# Shaping a helical minibinder against a SufE family protein

The starting design is a 72-residue minibinder that lays two helices against its target, a SufE family protein from Chloroflexota.

Target sequence: MSDAQAPLPAPLQAIIDDFRDMSREEKLETLLEFSEQLPALPAPLRASAPLERVDECATPVDIAFELRDRQIFFHFDIPPESPTVRGFAEILRQGLNGLEPKEIVRLPNDIYYRMGLQSALSPQRLNGVHFMVVHLKLVAARGLAQLGQ

Starting binder: ERYRIEIIEELLEFIEVAIRAIEEYRAAAPSSDPRERARNIARQARLRELIAKLEVLLAENFEKLEEFLRRQ

Here is the predicted structure of the unmutated complex.
């Protein structure tokens, strides 16, 4: 069974590989570090772009995107109370920004499992990071549709 | 509101993670390299600042939880 090991974009795969070898506490500390790197949603996008809400998260999580020359760039609005989903969002940004929307749509939903987060996070937080990927793929599908127009 | 307890639990967990990280950095044998010692001190300072921020958020979320319970 090679489905769980299907290749991911190289930048994302590198981060996943680092996480796999970490202890639970190292994973959490690393998520906290990524959480601190997450940029704020740019003011122009907040004012004008449609936002995709991830309702499955405990705090408000909004996703926006930009397209530039068939490349997609993700932006997140996530409160500081949620270091888990903030950290995961930054990992997705660093691993996926600059790809084509079709590459995002093809992602597996189980990225958190490949990182070993299923043993580090509560069920509610696992549900949140799972659905962040689902919603990211929906956002990317919208980006793909825009390119076909 | 319905996730308030889960938010509080997450904040507590990350405060605890940050505290343990500081204790690990503090307990490590001092490096003979002055640059490594400075990096260790800076890392601890960043974690202390983060703890202060998370504690403010924790207090705010407890206040909101208490307000919600009073209205039940």
């Amino acid at each position: 069974m090679s489905d769980a090991q299907a290749p991911l974009p190289a930048p994302l795969q590198a981060i996943i590989d680092d996480f796999r070898d970490m202890s639970r506490e190292e994973k959490l500390e690393t998520l906290l570090e990524f959480s601190e790197q997450l940029p704020a949603l740019p003011a122009p996008l907040r004012a004008s772009a449609p936002l995709e809400r991830v309702d499955e998260c405990a705090t408000p999580v909004d996703i926006a995107f930009e397209l530039r020359d068939r490349q997609i760039f993700f932006h997140f609005d996530i409160p500081p109370e949620s270091p888990t989903v903030r950290g995961f969002a930054e990992i997705l940004r660093q691993g996926l920004n600059g790809l084509e929307p079709k590459e995002i749509v093809r992602l597996p939903n189980d990225i958190y499992y490949r990182m070993g987060l299923q043993s580090a996070l509560s069920p509610q937080r696992l549900n949140g990071v799972h659905f962040m990927v689902v919603h990211l793929k929906l956002v990317a599908a919208r980006g793909l549709a825009q390119l076909g127009q | 509101e319905r996730y308030r307890i889960e938010i509080i639990e997450e904040l507590l967990e990350f405060i605890e993670v940050a505290i343990r990280a500081i204790e690990e950095y503090r307990a490590a044998a001092p490096s003979s390299d002055p640059r490594e010692r400075a990096r260790n001190i800076a890392r601890q300072a960043r974690l202390r600042e983060l703890i202060a921020k998370l504690e403010v958020l924790l207090a705010e979320n407890f206040e909101k939880l208490e307000e919600f319970l009073r209205r039940q």

Helix 1 makes most of the contacts. Its Glu10 hydrogen-bonds to target Thr84, Glu13 pairs with target Arg24 and Arg125, and Phe14 nestles against target Leu28, Leu32 and Pro83. Helix 2 adds Leu50 and Leu57 alongside. All structures and outcomes here are computed predictions, with nothing measured in the laboratory. Residues belong to the binder unless marked as the target's.

## 1. What does arginine in place of Ala21 do?

The mutant ranks better and becomes the incumbent, the design that further replacements build on. Alanine on helix 1 merely touches target Glu29, whereas arginine forms a salt bridge with it and also reaches target Glu25. A long, positive side chain appears to suit this acidic patch.

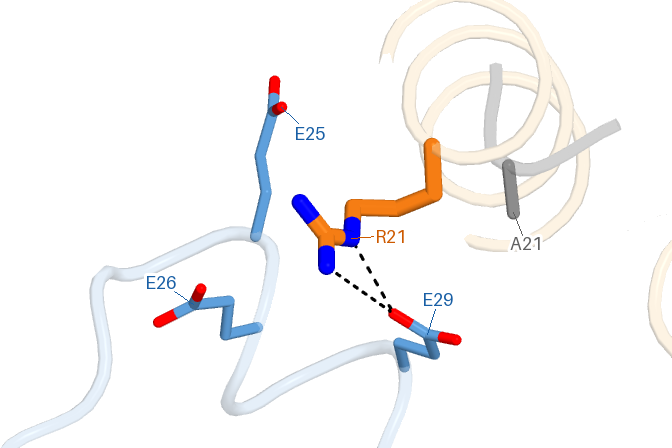
Arginine in place of Ala21 near target Glu25, Glu26 and Glu29, with the old side chain gray, the new one orange and target residues blue. These views use one predicted model apiece and draw its polar contacts as dashes; the discussion ignores those that don't recur across predictions.

## 2. How does tyrosine in place of Leu47 fare?

It ranks far worse. Leu47 on helix 2 rests against target Glu29, and with tyrosine the binder cannot be placed reliably. The ring may be too bulky here.

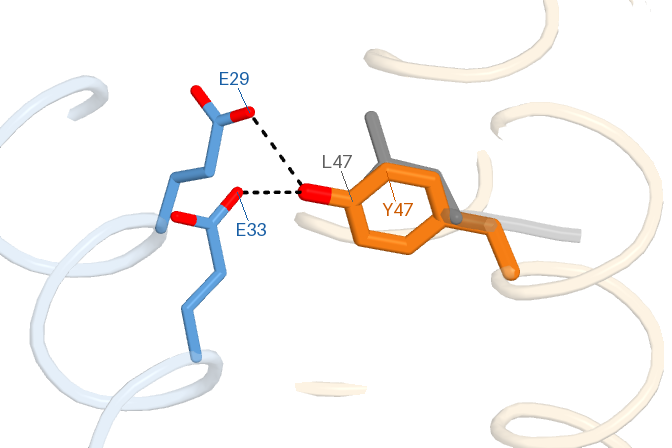
Tyrosine in place of Leu47, with target Glu29 and Glu33.

## 3. What about aspartate in place of Glu10, with histidine in place of both Leu11 and Tyr25?

This mutant ranks far worse and has no dependable pose. In the incumbent, Glu10 and Tyr25 hydrogen-bond to target Thr84 and Glu29 respectively, and Leu11 touches target Glu81. The shorter aspartate might not reach its partner, but any of the three could be responsible.

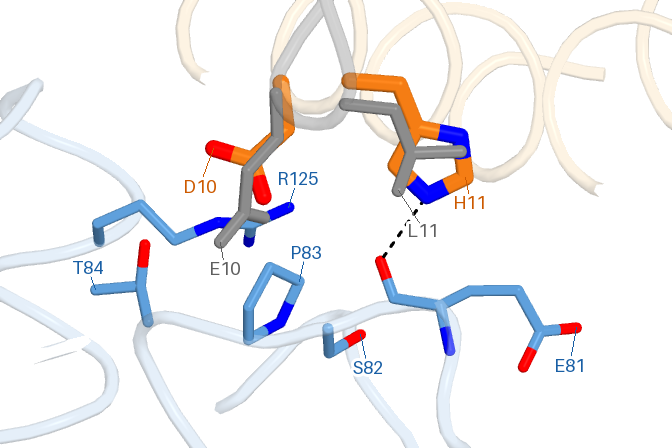
Aspartate in place of Glu10 and histidine in place of Leu11, with target Glu81, Thr84 and Arg125.

## 4. What happens with tyrosine in place of Val17?

The ranking is far worse, and the binder's position becomes uncertain. Valine fits against target Glu25 and Leu28, where a large ring probably crowds the interface.

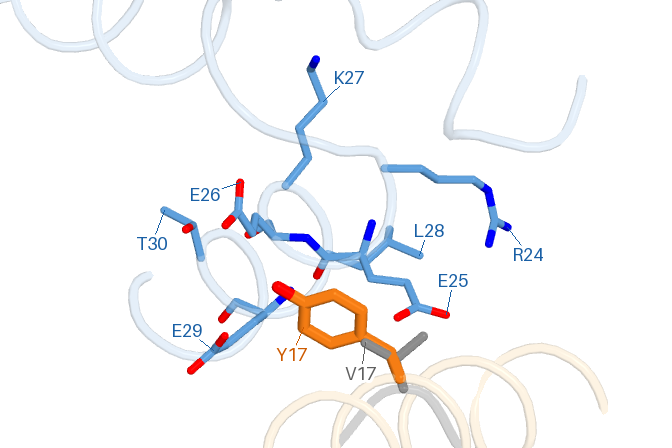
Tyrosine in place of Val17, overlaid on the incumbent's pose near target Glu25, Leu28 and Glu29.

## 5. How do lysine in place of Ile7 and tyrosine in place of Phe14 compare?

Together they rank better, and both are kept. Lysine retains isoleucine's contact with target Glu81 and adds hydrogen bonds to target Thr59 and Ser82. Tyrosine preserves the aromatic packing while its hydroxyl bonds to target Thr84. Elsewhere, Arg4 and Arg46 gain salt bridges to target Glu81 and Glu33 respectively. This mutant alone cannot divide the credit.

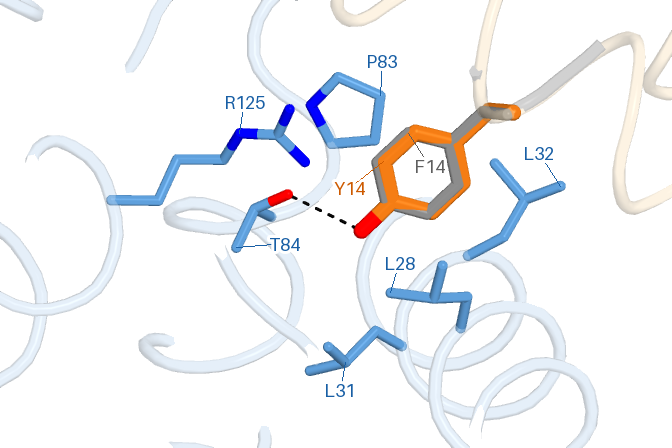
Tyrosine in place of Phe14, among target Leu28, Leu32, Pro83 and Thr84.

## 6. What comes of lysine in place of Arg43 and glutamine in place of Asn61?

The rank is about the same, so the incumbent stays. Lys43 gains a salt bridge to target Glu33 as Arg46 loses its own, possibly an even trade. Either amide at position 61 touches target Glu81.

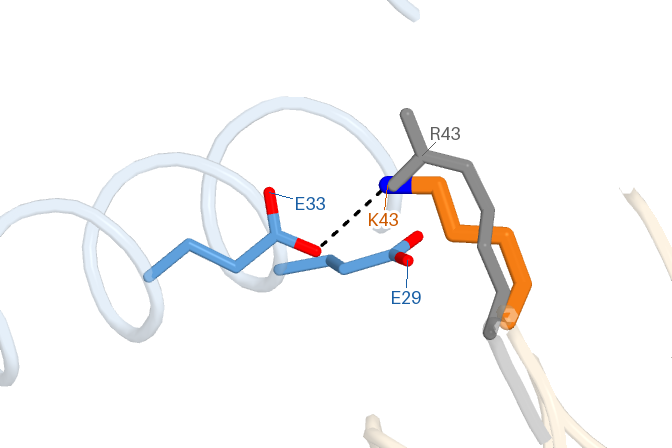
Lysine in place of Arg43, with target Glu29 and Glu33.

## 7. What about glutamine in place of Ile19, threonine in place of Arg46, isoleucine in place of Leu50 and glutamine in place of Asn61?

This set ranks better, and all four carry forward. The contacts do not explain why. Positions 50 and 61 keep their partners, position 19 stays off the interface, and Thr46 gives up the salt bridge to target Glu33.

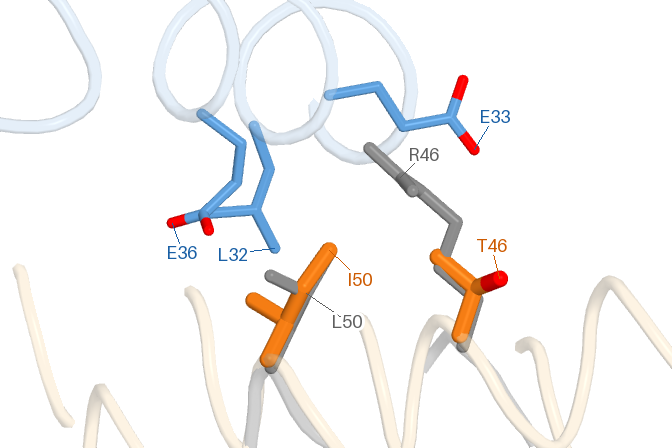
Isoleucine in place of Leu50 and threonine in place of Arg46, with target Leu32, Glu33 and Glu36.

## 8. How do histidine in place of Tyr25, glycine in place of Ala42 and proline in place of Ala52 fare?

They rank far worse. Histidine loses tyrosine's hydrogen bond and packing with target Glu29. Positions 42 and 52 have no lasting target contact, but glycine and proline both tend to destabilize helices, so helix 2 may suffer too.

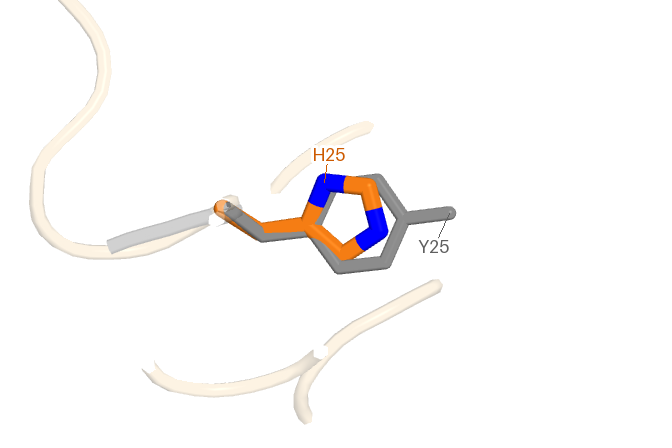
Histidine in place of Tyr25, with the incumbent overlaid on the mutant's pose.

## 9. What do glutamine in place of Glu9 and lysine in place of Arg21 do?

The pair ranks far worse. By now Arg21 bridges target Glu26 and Glu29 and lies against target Glu25, whereas lysine holds only target Glu29. Arginine's broad charged tip probably spans this cluster more effectively, though an effect from position 9, off the interface, cannot be excluded.

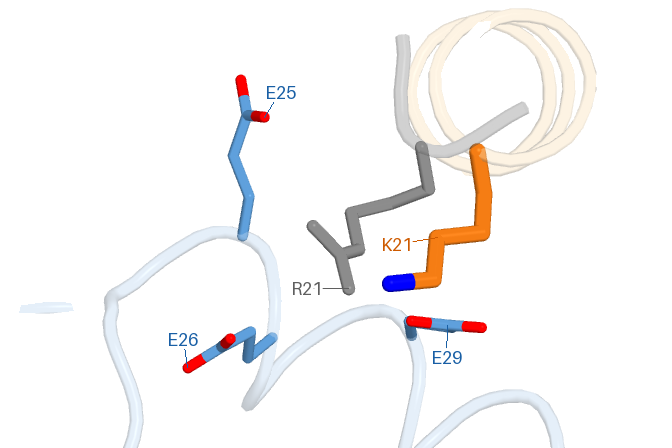
Lysine in place of Arg21, with target Glu25, Glu26 and Glu29.

## 10. What follows from leucine in place of Glu1, asparagine in place of Glu6, valine in place of Lys7 and phenylalanine in place of Tyr14?

The mutant ranks far worse, with no trustworthy placement. Valine and phenylalanine lack the groups that hydrogen-bond to target Thr59, Ser82 and Thr84. Losing some of these bonds may matter, since Glu1 and Glu6 make little or no contact, but no replacement is isolated.

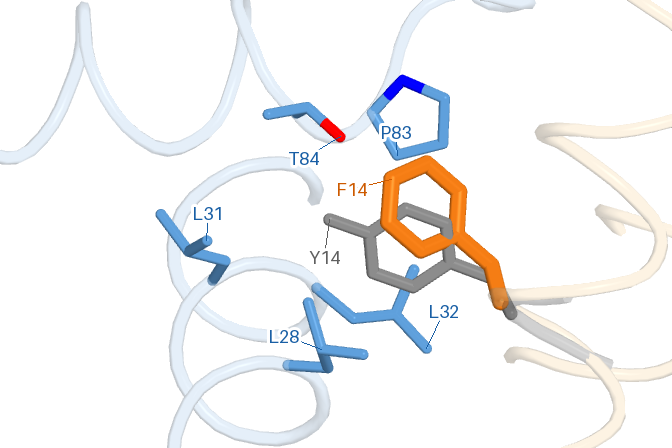
Phenylalanine in place of Tyr14, overlaid on the incumbent's pose near target Leu28, Leu32, Pro83 and Thr84.

## 11. What about leucine in place of Glu10, glutamine in place of Glu13 and phenylalanine in place of Leu47?

These rank far worse and leave the pose unresolved. Leucine cannot reproduce the hydrogen bonds to target Thr84, glutamine lacks the charge that pairs with target Arg24 and Arg125, and phenylalanine adds bulk beside target Glu29. Each is a plausible cause.

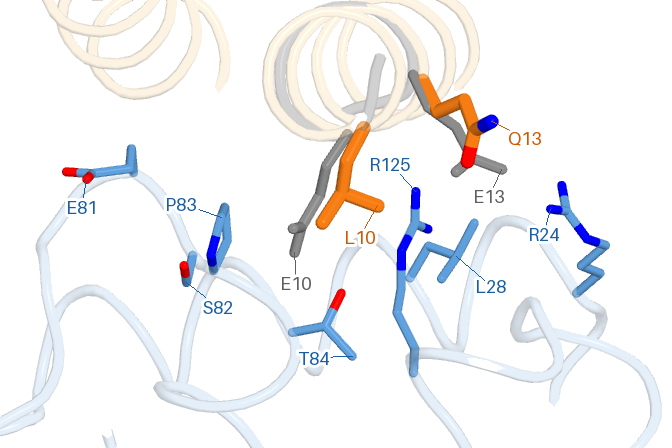
Leucine in place of Glu10 and glutamine in place of Glu13, overlaid on the incumbent's pose near target Arg24, Thr84 and Arg125.

## 12. How does a mutant fare with glutamine in place of both Glu10 and Arg20, phenylalanine in place of Leu11 and alanine in place of Leu54?

It ranks far worse. The binder sits differently, and all four positions lose their contacts. Gone are Glu10's bonds to target Thr84, Arg20's salt bridge to target Glu25, and the leucines' packing against target Pro83 and Leu32. Which replacement drives the shift is unclear.

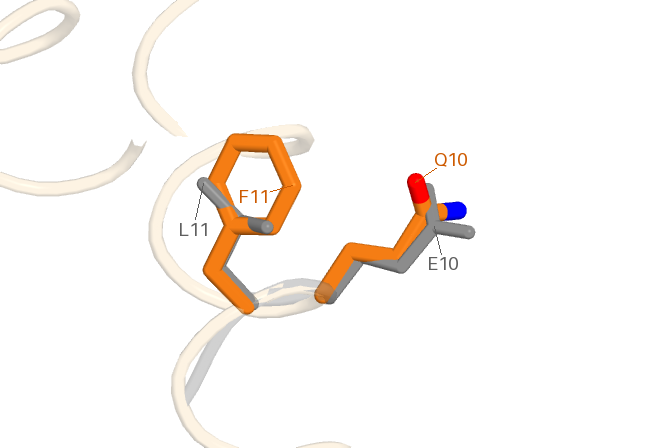
Glutamine in place of Glu10 and phenylalanine in place of Leu11, with the incumbent overlaid on the mutant's pose.

## 13. What happens with leucine in place of Glu6, tyrosine in place of Val17 and arginine in place of Gln61?

The result ranks far worse, and no reliable pose emerges. In the incumbent, Glu6 grazes target Gln124 and Gln61 touches target Glu81. Tyr17, facing target Glu25 and Leu28, is the likeliest cause because it has the same effect alone in mutant 4.

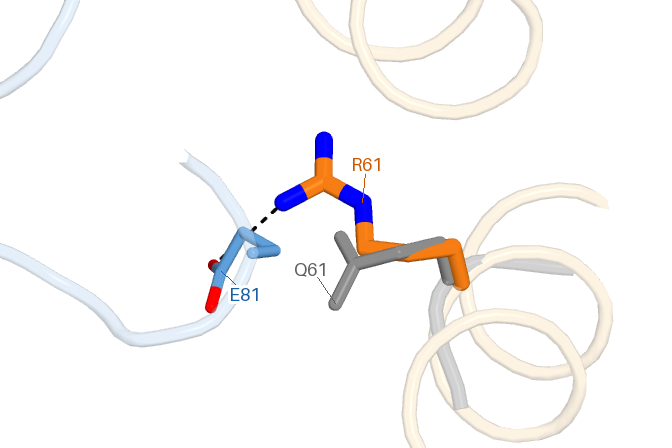
Arginine in place of Gln61, with target Glu81.

## 14. What do aspartate in place of Glu6 and serine in place of Leu12 do?

The rank hardly moves, and neither is adopted. Only a faint contact between position 6 and target Gln124 disappears, and position 12 has no stable target partner either way.

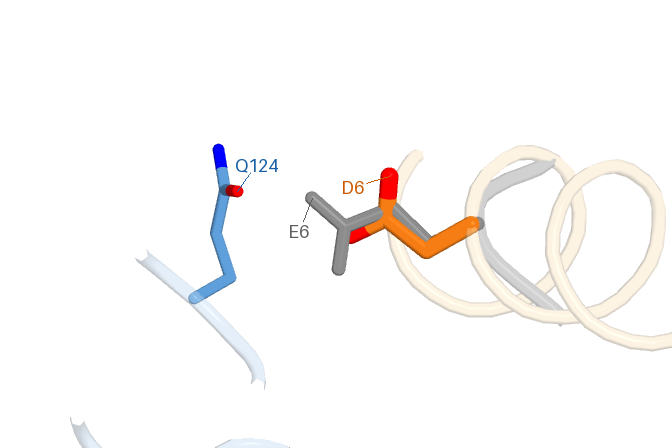
Aspartate in place of Glu6, with target Gln124.

## 15. How about aspartate in place of Glu6, lysine in place of Arg43 and arginine in place of Leu69?

This combination ranks better and becomes the incumbent. Unlike Arg43, lysine forms salt bridges with target Glu29 and Glu33, and there is now no Arg46 bridge to lose. Asp6 only brushes target Gln124 and Arg125, while position 69 stays off the interface. The new bridges are a reasonable explanation, though Lys43 is not tested alone.

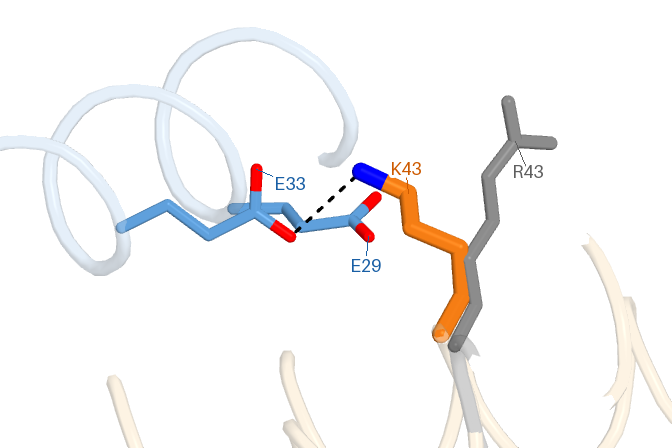
Lysine in place of Arg43, with target Glu29 and Glu33.

## 16. What comes of arginine in place of Tyr3, valine in place of Lys7, glycine in place of Pro30 and leucine in place of Ile50?

The mutant ranks about level with the incumbent, which stays. Position 3 loses most of its packing and a hydrogen bond to target Glu81, and position 7 loses its bonds to target Thr59 and Ser82. Contacts at the other two positions are unchanged. Tolerance of valine here hints that Tyr14 matters more than Lys7 in mutants 5 and 10.

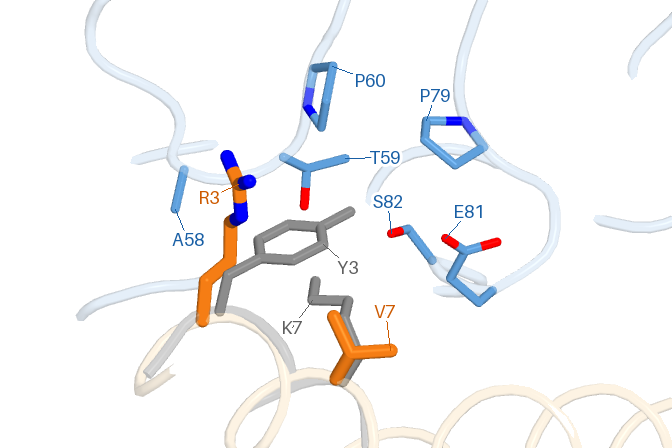
Arginine in place of Tyr3 and valine in place of Lys7, with target Ala58, Thr59, Glu81 and Ser82.

## 17. How do glutamine in place of Arg2, glycine in place of Pro34 and arginine in place of Glu49 fare?

They leave the ranking essentially unchanged and are not kept. None of these positions holds a target contact before or after, which probably explains the result.

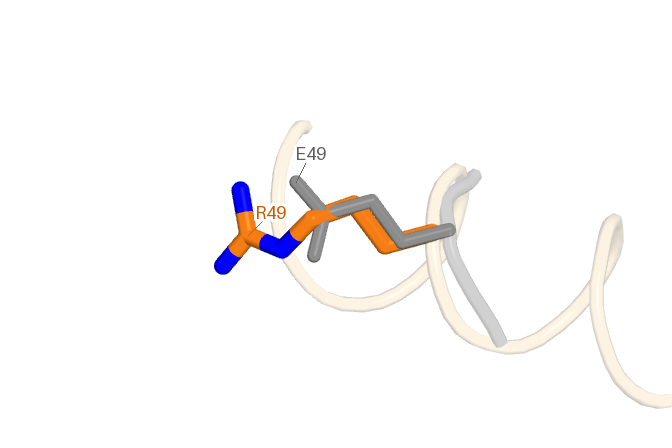
Arginine in place of Glu49 on the binder.

## 18. What about valine in place of Lys7, glycine in place of Pro34, leucine in place of Ile50 and asparagine in place of Gln61?

This mutant ranks much the same, so the incumbent remains. Valine again drops lysine's hydrogen bonds, and Gly34 stays off the interface. Leucine meets target Leu32 and Glu36 as isoleucine does, while the shorter Asn61 just reaches target Glu81. These sites appear tolerant.

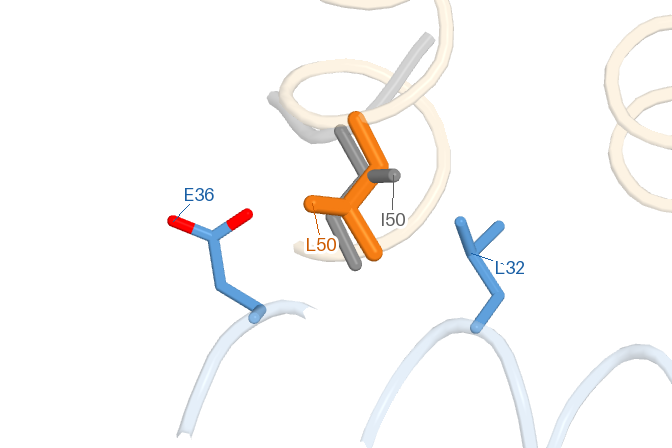
Leucine in place of Ile50, with target Leu32 and Glu36.

## What this target wants from a binder

The best design is mutant 15, which also carries the replacements from mutants 1, 5 and 7. It ranks far better than the start, and its interface is predicted with confidence.

Final binder: ERYRIDKIEELLEYIEVAQRRIEEYRAAAPSSDPRERARNIAKQATLREIIAKLEVLLAEQFEKLEEFRRRQ

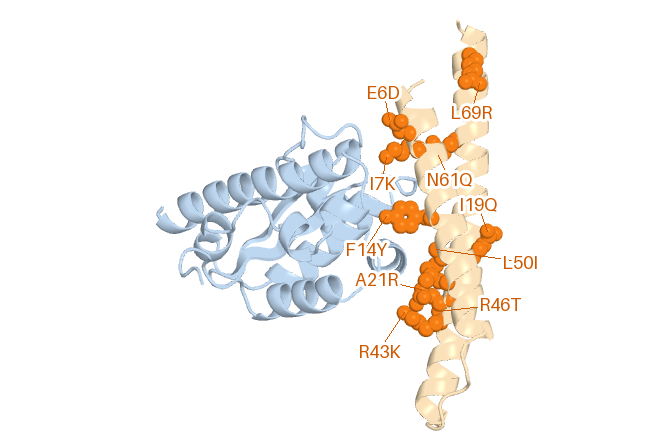
The final complex, with the target pale blue, the binder pale orange and side chains that differ from the start as orange spheres.

The predictions favor an interface carried by helix 1. At its center, Glu10 hydrogen-bonds to target Thr84, and Glu13 pairs with target Arg24 and Arg125. Tyr14 covers target Leu28, Leu32 and Pro83 while also bonding to target Thr84. Support for all three comes from combined replacements.

Opposite the target's acidic Glu25, Glu26, Glu29 and Glu33, the predictions favor positive charge. Arg21 is the clearest case, accompanied by Arg20, Lys43 and the hydrogen-bonding Tyr25. Positions 17 and 47 do best with the aliphatic valine and leucine, while positions 3, 7, 50 and 61 allow some variety.

The predictions argue against aromatic rings at positions 17 and 47. Less directly, they also disfavor shortening or neutralizing Glu10, lysine in place of Arg21, and helix-breaking residues in the middle of helix 2.